# Designing a nanobody against the putative toxin RelE3

An isoleucine, flanked by valines and one helical turn from an arginine, sits in the middle of the site explored here. The target is the putative toxin RelE3 from Crenothrix polyspora, and the binder is a 121-residue nanobody. All structures and effects on binding come from computation, not experiment.

Target sequence: MPQIIYSDQSNRDLARLSEFMAKIEPTLRSRVVITIVNAIERLKIFPEIAKPSQDKKYQHMRELFIPFGAAGYAALYEYQEKTDTILIASIRHVREAGYKLNQ

Starting nanobody: QVQLQESGGGLVQPGGSLRLSCAASGRISGNYSFSWFRQAPGKEREFVAVALKVGGMTFYADSVQGRFTVSRDDAKNTVYLQMNSLKPEDTAVYYCAIERDRGGSTFEDYWGQGTQVTVSA

The predicted pose of the binder on its target:
């Protein structure tokens, strides 16, 4: 099974997204993290289930949609076949303008 | 069907340590997370820490990061919270919870009755 690696940016994204939800309801902070991590773990079984990103800058990556309530999150990832590794590059809420990747 | 019992609370001086335990009884199967929450008098319940079964990942509230450590023993269906460098603002009733994602953002939750932690000189 592939190994999942979270980038530094994706770890910061998880913290940011969960803190935002804690302002709404304290129990949602853990639920956001649980929901996102569980969805990402399913990539070990189906690493190429998500469609390629429509963003021209990230066409080599895939975008996994993660439902949550009436909206959801998206994870930008790449499956690296040679190392059997899934790199989680960034995570965002679907209502955000884009991913917060370092440039 | 699932019952949670916290223990290990008490009175401690600032800078001290306590270790909370939470044992689960009843049937628990599948992918579930253990969480710790706390509630101080007159305040809303707040998240403290979560230990996911998947990937062994742990997450903490900013206010406890670096001071608290959550761990789980799945053979005993028990979660622990090691609390170091305790401060008066850590005074609260601490609750253990099991959170299980059933899919489609549907959660199944079980809660303990709480254990008091008091940090006072």
């Amino acid at each position: 099974m592939p190994q999942i690696i979270y980038s530094d940016q994706s770890n910061r994204d998880l913290a940011r997204l969960s803190e935002f939800m804690a302002k709404i309801e304290p129990t949602l902070r853990s639920r956001v993290v649980i929901t996102i991590v569980n969805a990402i773990e399913r990539l070990k079984i189906f690493p190429e289930i998500a469609k390629p990103s429509q963003d021209k800058k990230y066409q080599h990556m895939r975008e996994l949609f993660i439902p949550f309530g009436a909206a959801g999150y998206a994870a930008l990832y790449e499956y690296q076949e040679k190392t059997d590794t899934i790199l989680i590059a960034s995570i965002r809420h679907v209502r955000e303008a884009g991913y917060k990747l370092n440039q | 069907q699932v019952q949670l019992q916290e223990s290990g609370g008490g009175l401690v001086q600032p800078g001290g340590s306590l270790r909370l335990s939470c044992a689960a009884s009843g049937r628990i199967s599948g992918n579930y997370s253990f969480s710790w929450f706390r509630q101080a008098p007159g305040k809303e319940r707040e998240f403290v820490a979560v230990a996911l079964k998947v990937g062994g990942m742990t997450f903490y509230a900013d206010s406890v990061q670096g001071r608290f450590t959550v761990s789980r023993d799945d053979a005993k269906n028990t979660v622990y919270l090691q609390m170091n460098s305790l401060k008066p603002e850590d005074t609260a009733v601490y609750y253990c919870a099991i959170e299980r994602d059933r899919g489609g953002s549907t959660f199944e939750d079980y809660w303990g009755q709480g254990t008091q932690v008091t940090v006072s000189a």

Numbering is sequential along each chain, not by an antibody scheme. That isoleucine, target Ile34, initially meets binder Ser33, Val50, Leu52, Glu99 and Phe107. Binder Met57 and Phe59 cover a hydrophobic patch around target Val37, while Glu99 and Asp109 form salt bridges with target Arg31.

Each step makes substitutions in the reference, the best design so far, beginning with the starting nanobody.

## Step 1: S35D, D101E, S105A, F107W

Where these substitutions are made, predicted affinity falls sharply. In CDR1, Asp35 gains a hydrogen bond to target Ser30, but in CDR3, Ala105 gives up one to the target's Gly69 backbone. Trp107 still meets target Arg31 and Ile34, and Glu101 stays peripheral. The pose shifts, and binder Phe37, Phe47 and Val50 lose contacts at target Thr27 and Ser30, which may outweigh the gains.

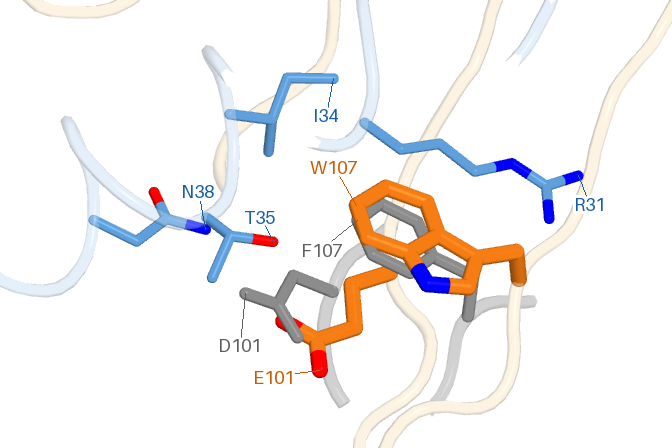
F107W and D101E near target Arg31, Ile34, Thr35 and Asn38, with old side chains gray, new ones orange and target residues blue. These views use one predicted model apiece and draw its polar contacts as dashes; a bond that most other predictions lack is treated as absent in the text.

## Step 2: S33E, L52F, D101L, T106S

Versus the reference, this variant is predicted to be a much weaker binder. Phe52 in CDR2 adds target Val33 to its contacts, Glu33 stays against target Ile34, and Leu101 and Ser106 contribute little. Binder Asn31 loses its hydrogen bond to target Asn38, and Val50 leaves target Ser30. Two larger side chains may crowd the helix.

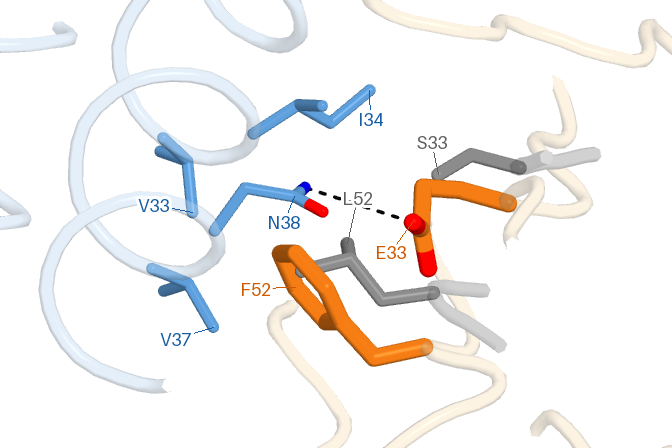
L52F and S33E beside target Val33, Ile34, Val37 and Asn38.

## Step 3: N31E, D101H, D109Y

This variant is expected to bind far worse. It has no reliable pose, so its contacts are unknown. The substitutions remove the binder's Asn31, which hydrogen-bonded to target Asn38, and Asp109, which paired with target Arg31, but neither loss can be singled out.

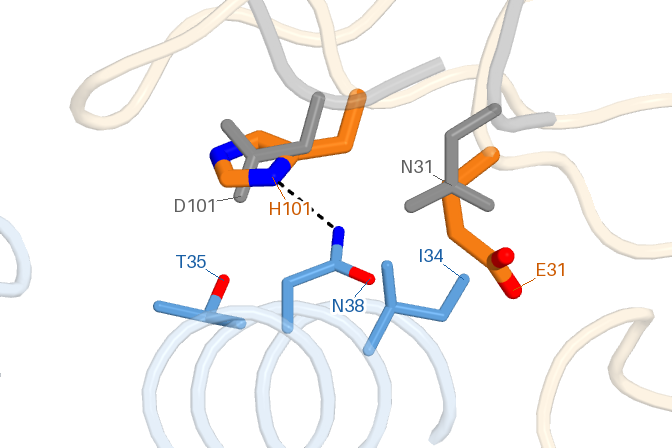
D101H and N31E with target Ile34, Thr35 and Asn38.

## Step 4: N31V, S35K, V50A, F59L

These substitutions make the nanobody bind much worse in the prediction, with no dependable placement. Val31 cannot reproduce the hydrogen bond to target Asn38, and Lys35 brings a long, charged chain near target Ser30. Ala50 and Leu59 shrink side chains that covered target Ile34 and the Leu14–Val33–Val37 patch, plausibly leaving gaps.

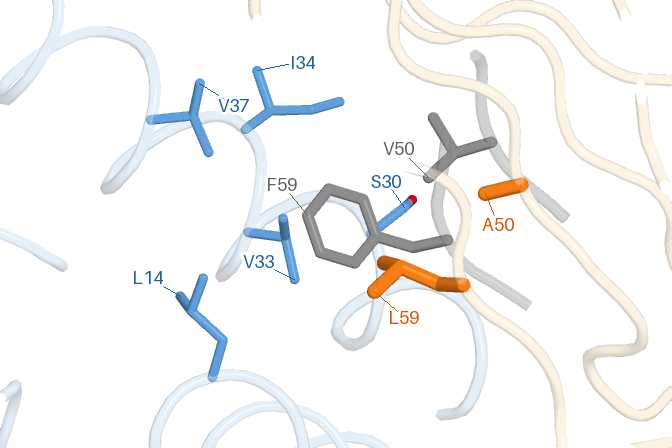
F59L and V50A by target Leu14, Ser30, Val33, Ile34 and Val37.

## Step 5: L52N, M57I, D101K, D109Y

With this set, modelled affinity drops steeply and the pose is uncertain. Asn52 puts a polar amide where leucine lay against target Ile34 and Val37, a likely cost. Ile57 has less reach than methionine, Lys101 reverses a peripheral charge, and Tyr109 again removes a salt bridge.

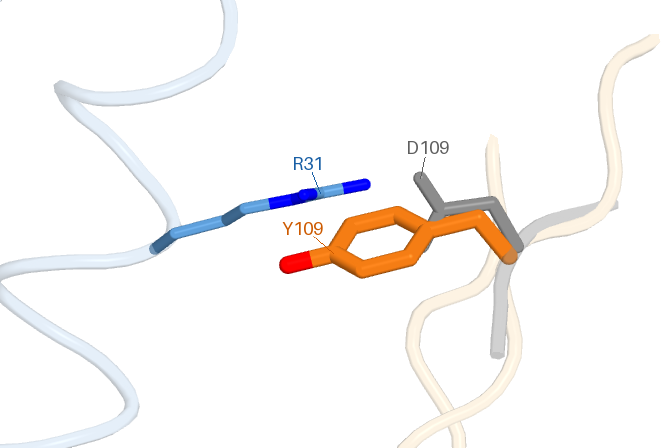
D109Y near target Arg31, overlaid on the earlier pose.

## Step 6: G55S, M57F, S105P, D109Y

This variant is predicted to be the stronger binder and becomes the reference. Phe57 keeps methionine's contacts with target Tyr6 and Val37 and adds Leu14 and Val33, so a broad ring seems to suit this patch. Ser55 takes over from binder Val54 against target Glu41. Pro105 gives up the hydrogen bond to target Gly69, and Tyr109 trades its salt bridge for contact with target Thr27. D109Y alone therefore seems unlikely to explain steps 3 and 5.

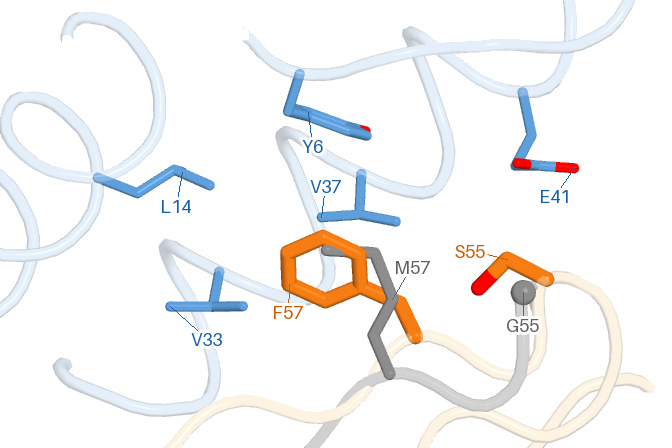
M57F and G55S with target Tyr6, Leu14, Val33, Val37 and Glu41.

## Step 7: S33D, L52I, V54T

This variant binds better in the model and is carried forward. Ile52 stays on target Ile34 and Val37 and also reaches Val33, without phenylalanine's bulk. Thr54 offers a hydroxyl that valine lacked, hydrogen-bonding to target Asn38 as binder Asn31 lets go. Asp33 remains against target Ile34. The gain belongs to the three together.

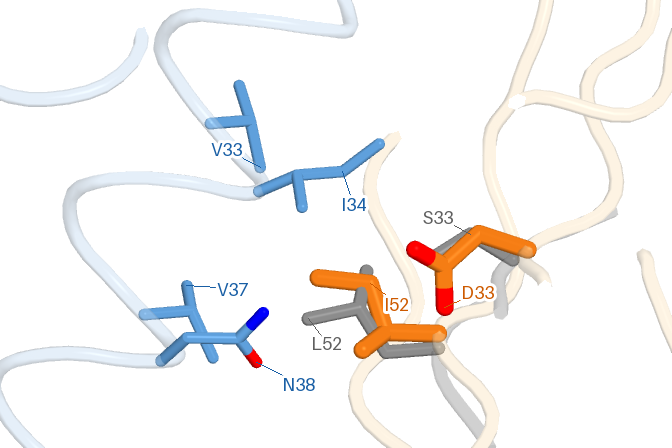
L52I and S33D beside target Val33, Ile34, Val37 and Asn38.

## Step 8: K53G, G104A

The pair is predicted to weaken binding. Neither position holds a steady contact before or after, and binder Ser35 even gains a hydrogen bond to target Ser30. The contacts do not explain the decline, though glycine might loosen CDR2.

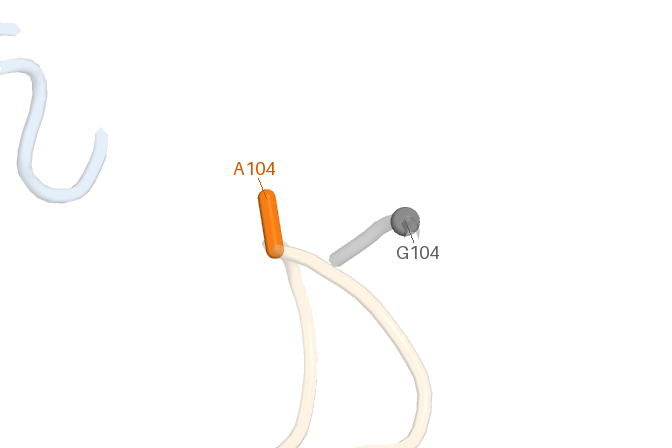
G104A, with the earlier binder overlaid on the new pose and no target residue close enough to draw.

## Step 9: D33F, S35R, Y109F

Here computed affinity falls a long way, and no trustworthy pose emerges. Phe33 and Arg35 add considerable bulk facing target Ile34 and Ser30. Phe109 lacks the hydroxyl of Tyr109, which in the reference hydrogen-bonds to target Arg31. Crowding or the lost bond could each contribute.

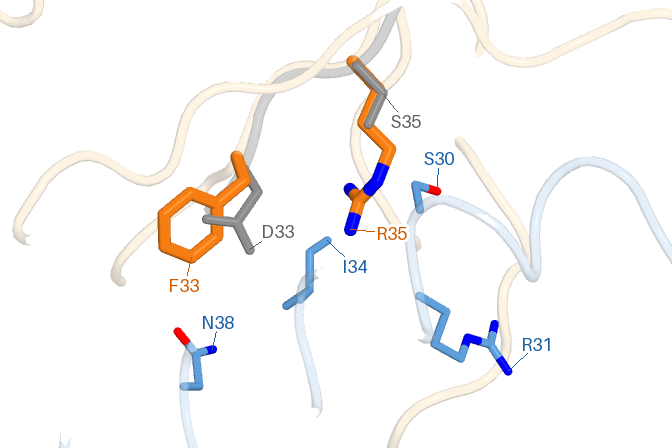
D33F and S35R near target Ser30, Arg31, Ile34 and Asn38, overlaid on the earlier pose.

## Step 10: R102I, G104A

Against the reference, this variant is predicted to bind more strongly, and it takes over that role. Ile102, like the arginine, makes no steady contact. Ala104, however, now rests on target Thr35 and Phe68, while binder Pro105 settles against target Phe68 and Gly69. The same alanine made no steady contact in step 8, so its fit appears context-dependent; Ile102 may help reposition CDR3.

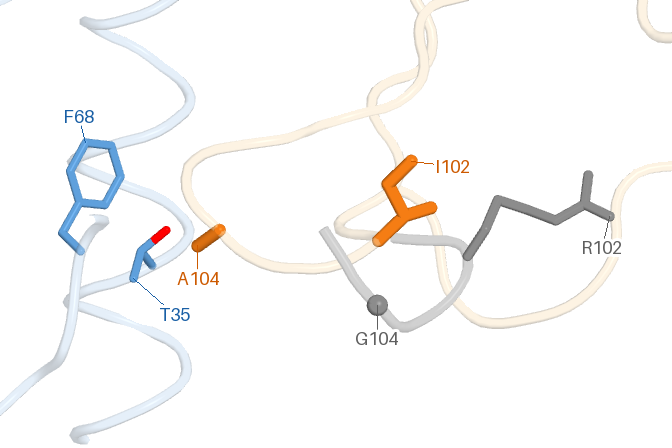
G104A and R102I with target Thr35 and Phe68, the earlier binder overlaid on the new pose.

## Step 11: F57L, F59W, F107I

This variant is expected to bind far worse and cannot be placed with confidence. Three interface phenylalanines change at once. Leu57 and Ile107 offer less surface to the target's Leu14 patch and to its Arg31 and Ile34, while Trp59 may be too large beside target Ala15 and Val33.

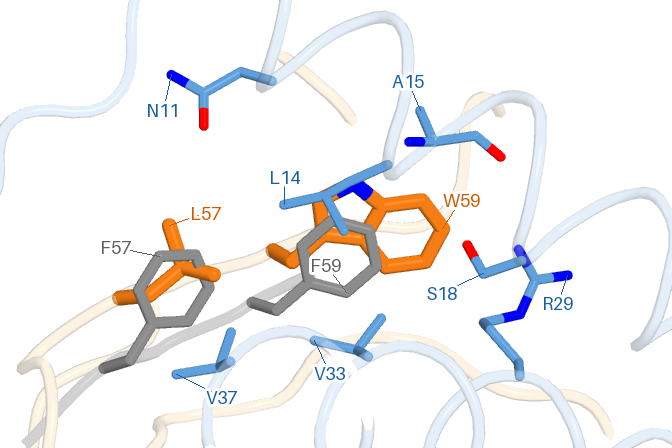
F59W and F57L near target Leu14, Ala15, Val33 and Val37.

## Step 12: I52V, P105F

These substitutions make the nanobody a weaker binder in the calculation. The shorter Val52 leaves target Val37 and only grazes Ile34. Phe105 meets target Pro67 and Phe68, but loses the Gly69 contact and the backbone hydrogen bond that Pro105 made to target Arg31. Binder Ala104 also disengages, suggesting that the large ring displaces the loop.

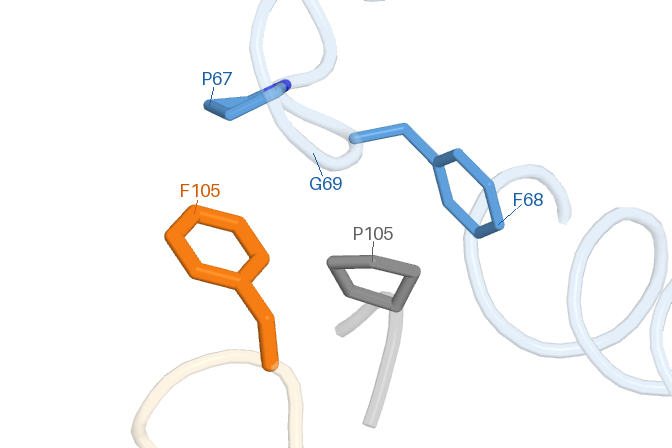
P105F with target Pro67, Phe68 and Gly69, the earlier binder overlaid on the new pose.

## Step 13: V50P, S55L, P105I, F107A

Where these four are made, predicted affinity plunges and the pose is unresolved. Ala107 removes the ring covering target Arg31 and Ile34, and Pro50 may distort the strand facing that isoleucine. Leu55 sets a hydrophobic group by target Glu41, while Ile105 removes proline's constraint on CDR3.

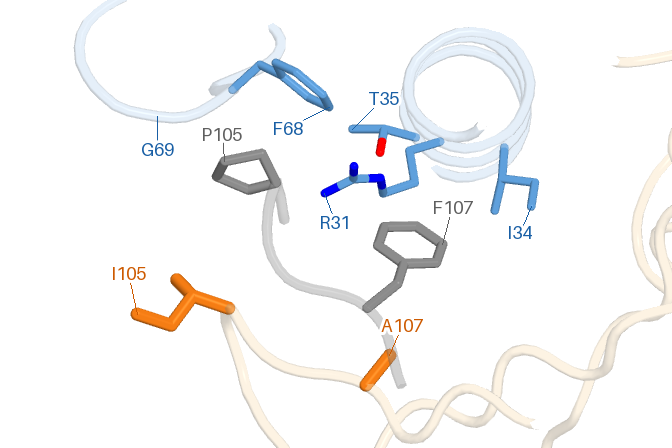
P105I and F107A near target Arg31, Ile34, Phe68 and Gly69, overlaid on the earlier pose.

## Step 14: F57L, F59S, F107W, Y109W

Compared with the reference, this variant is modelled as much weaker. Leu57 and Ser59 both lose target Leu14, although Ser59 hydrogen-bonds to target Arg29. Trp107 loses target Ile34, and Trp109 lacks tyrosine's hydrogen bonds to target Arg31 and the Thr27 backbone. Binder Ala104 also loses its contacts. New polar bonds apparently cannot repay these losses.

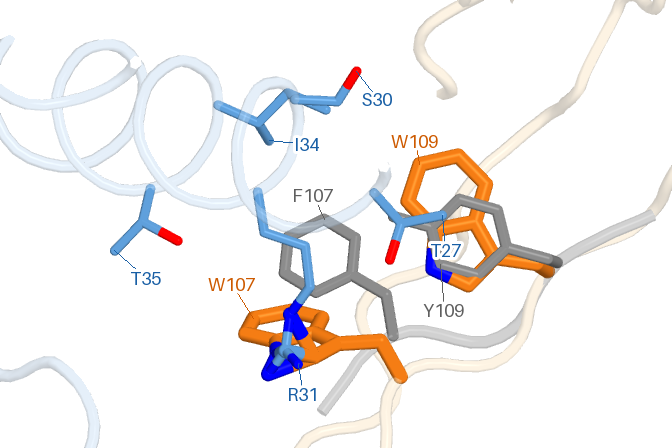
Y109W and F107W with target Thr27, Ser30, Arg31, Ile34 and Thr35.

## Step 15: F57L, A104G, Y109D

This variant is predicted to bind worse. Leu57 again falls short of target Leu14, and Gly104, without a methyl group, only brushes target Thr35 and Phe68. Asp109 restores the original salt bridge to target Arg31 but gives up Thr27. The recovered charge pair seems insufficient to offset the reduced packing.

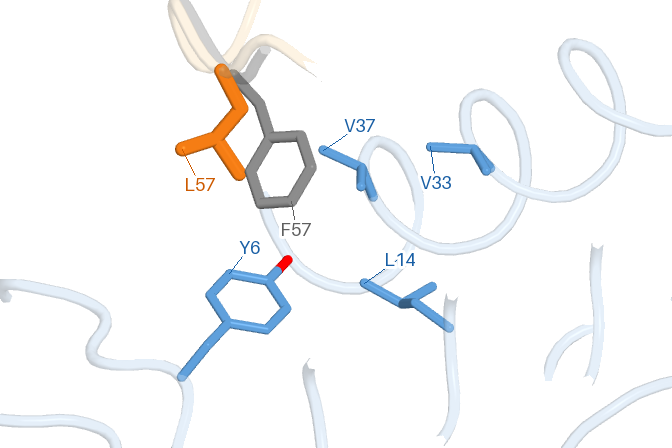
F57L beside target Tyr6, Leu14, Val33 and Val37.

## Step 16: I52D, F57Q, Y109L

These substitutions greatly weaken predicted binding and leave no credible pose. Asp52 and Gln57 introduce a charge and an amide opposite the target's hydrophobic Ile34, Val37 and Leu14, where shedding water would probably be costly. Leu109 cannot supply tyrosine's side-chain hydrogen bonds.

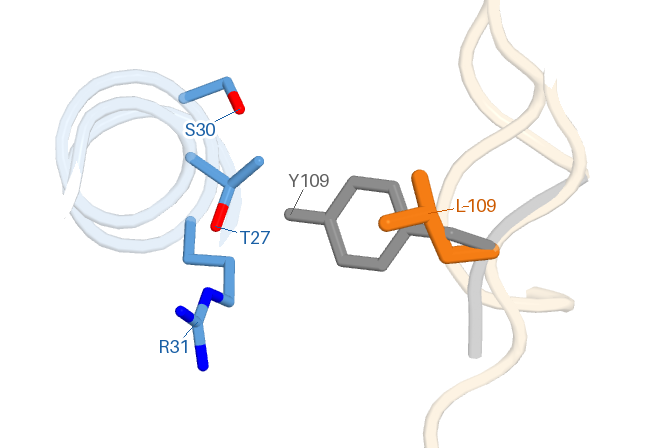
Y109L near target Thr27, Ser30 and Arg31, overlaid on the earlier pose.

## What this target wants from a binder

The best design comes from step 10 and carries S33D, L52I, V54T, G55S, M57F, R102I, G104A, S105P and D109Y. Its interface is modelled with confidence, and it is predicted to bind far better than the starting nanobody.

Final nanobody: QVQLQESGGGLVQPGGSLRLSCAASGRISGNYDFSWFRQAPGKEREFVAVAIKTSGFTFYADSVQGRFTVSRDDAKNTVYLQMNSLKPEDTAVYYCAIERDIGAPTFEYYWGQGTQVTVSA

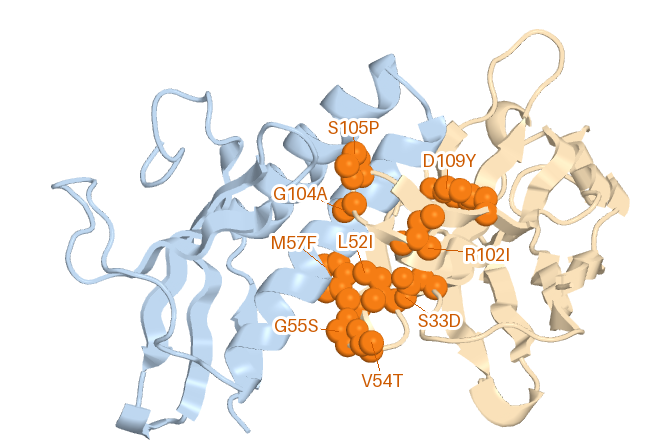
The final complex, with the target pale blue, the binder pale orange and side chains that differ from the start as orange spheres.

Since substitutions always came in groups, individual preferences are inferences. The predictions favor close hydrophobic coverage of the target's helical face: binder Val50, Ile52 and Phe107 around target Ile34, and Phe57 and Phe59 across target Tyr6, Leu14, Ala15, Val33 and Val37.

Around that core, they favor polar partners: binder Thr54 for target Asn38, Glu99 for target Ser30, and Tyr109, which both packs and hydrogen-bonds, for target Thr27 and Arg31. Compact Ala104 and Pro105 suit the target's Phe68 loop, and Ile102 may support them indirectly.

The predictions argue against polar or shortened side chains at binder positions 52 and 57, bulk at 33 and 105, and charge at 35. They also discourage replacing Phe59 or Phe107, even with tryptophan. An added hydrogen bond or salt bridge is a poor exchange when it comes with lost packing.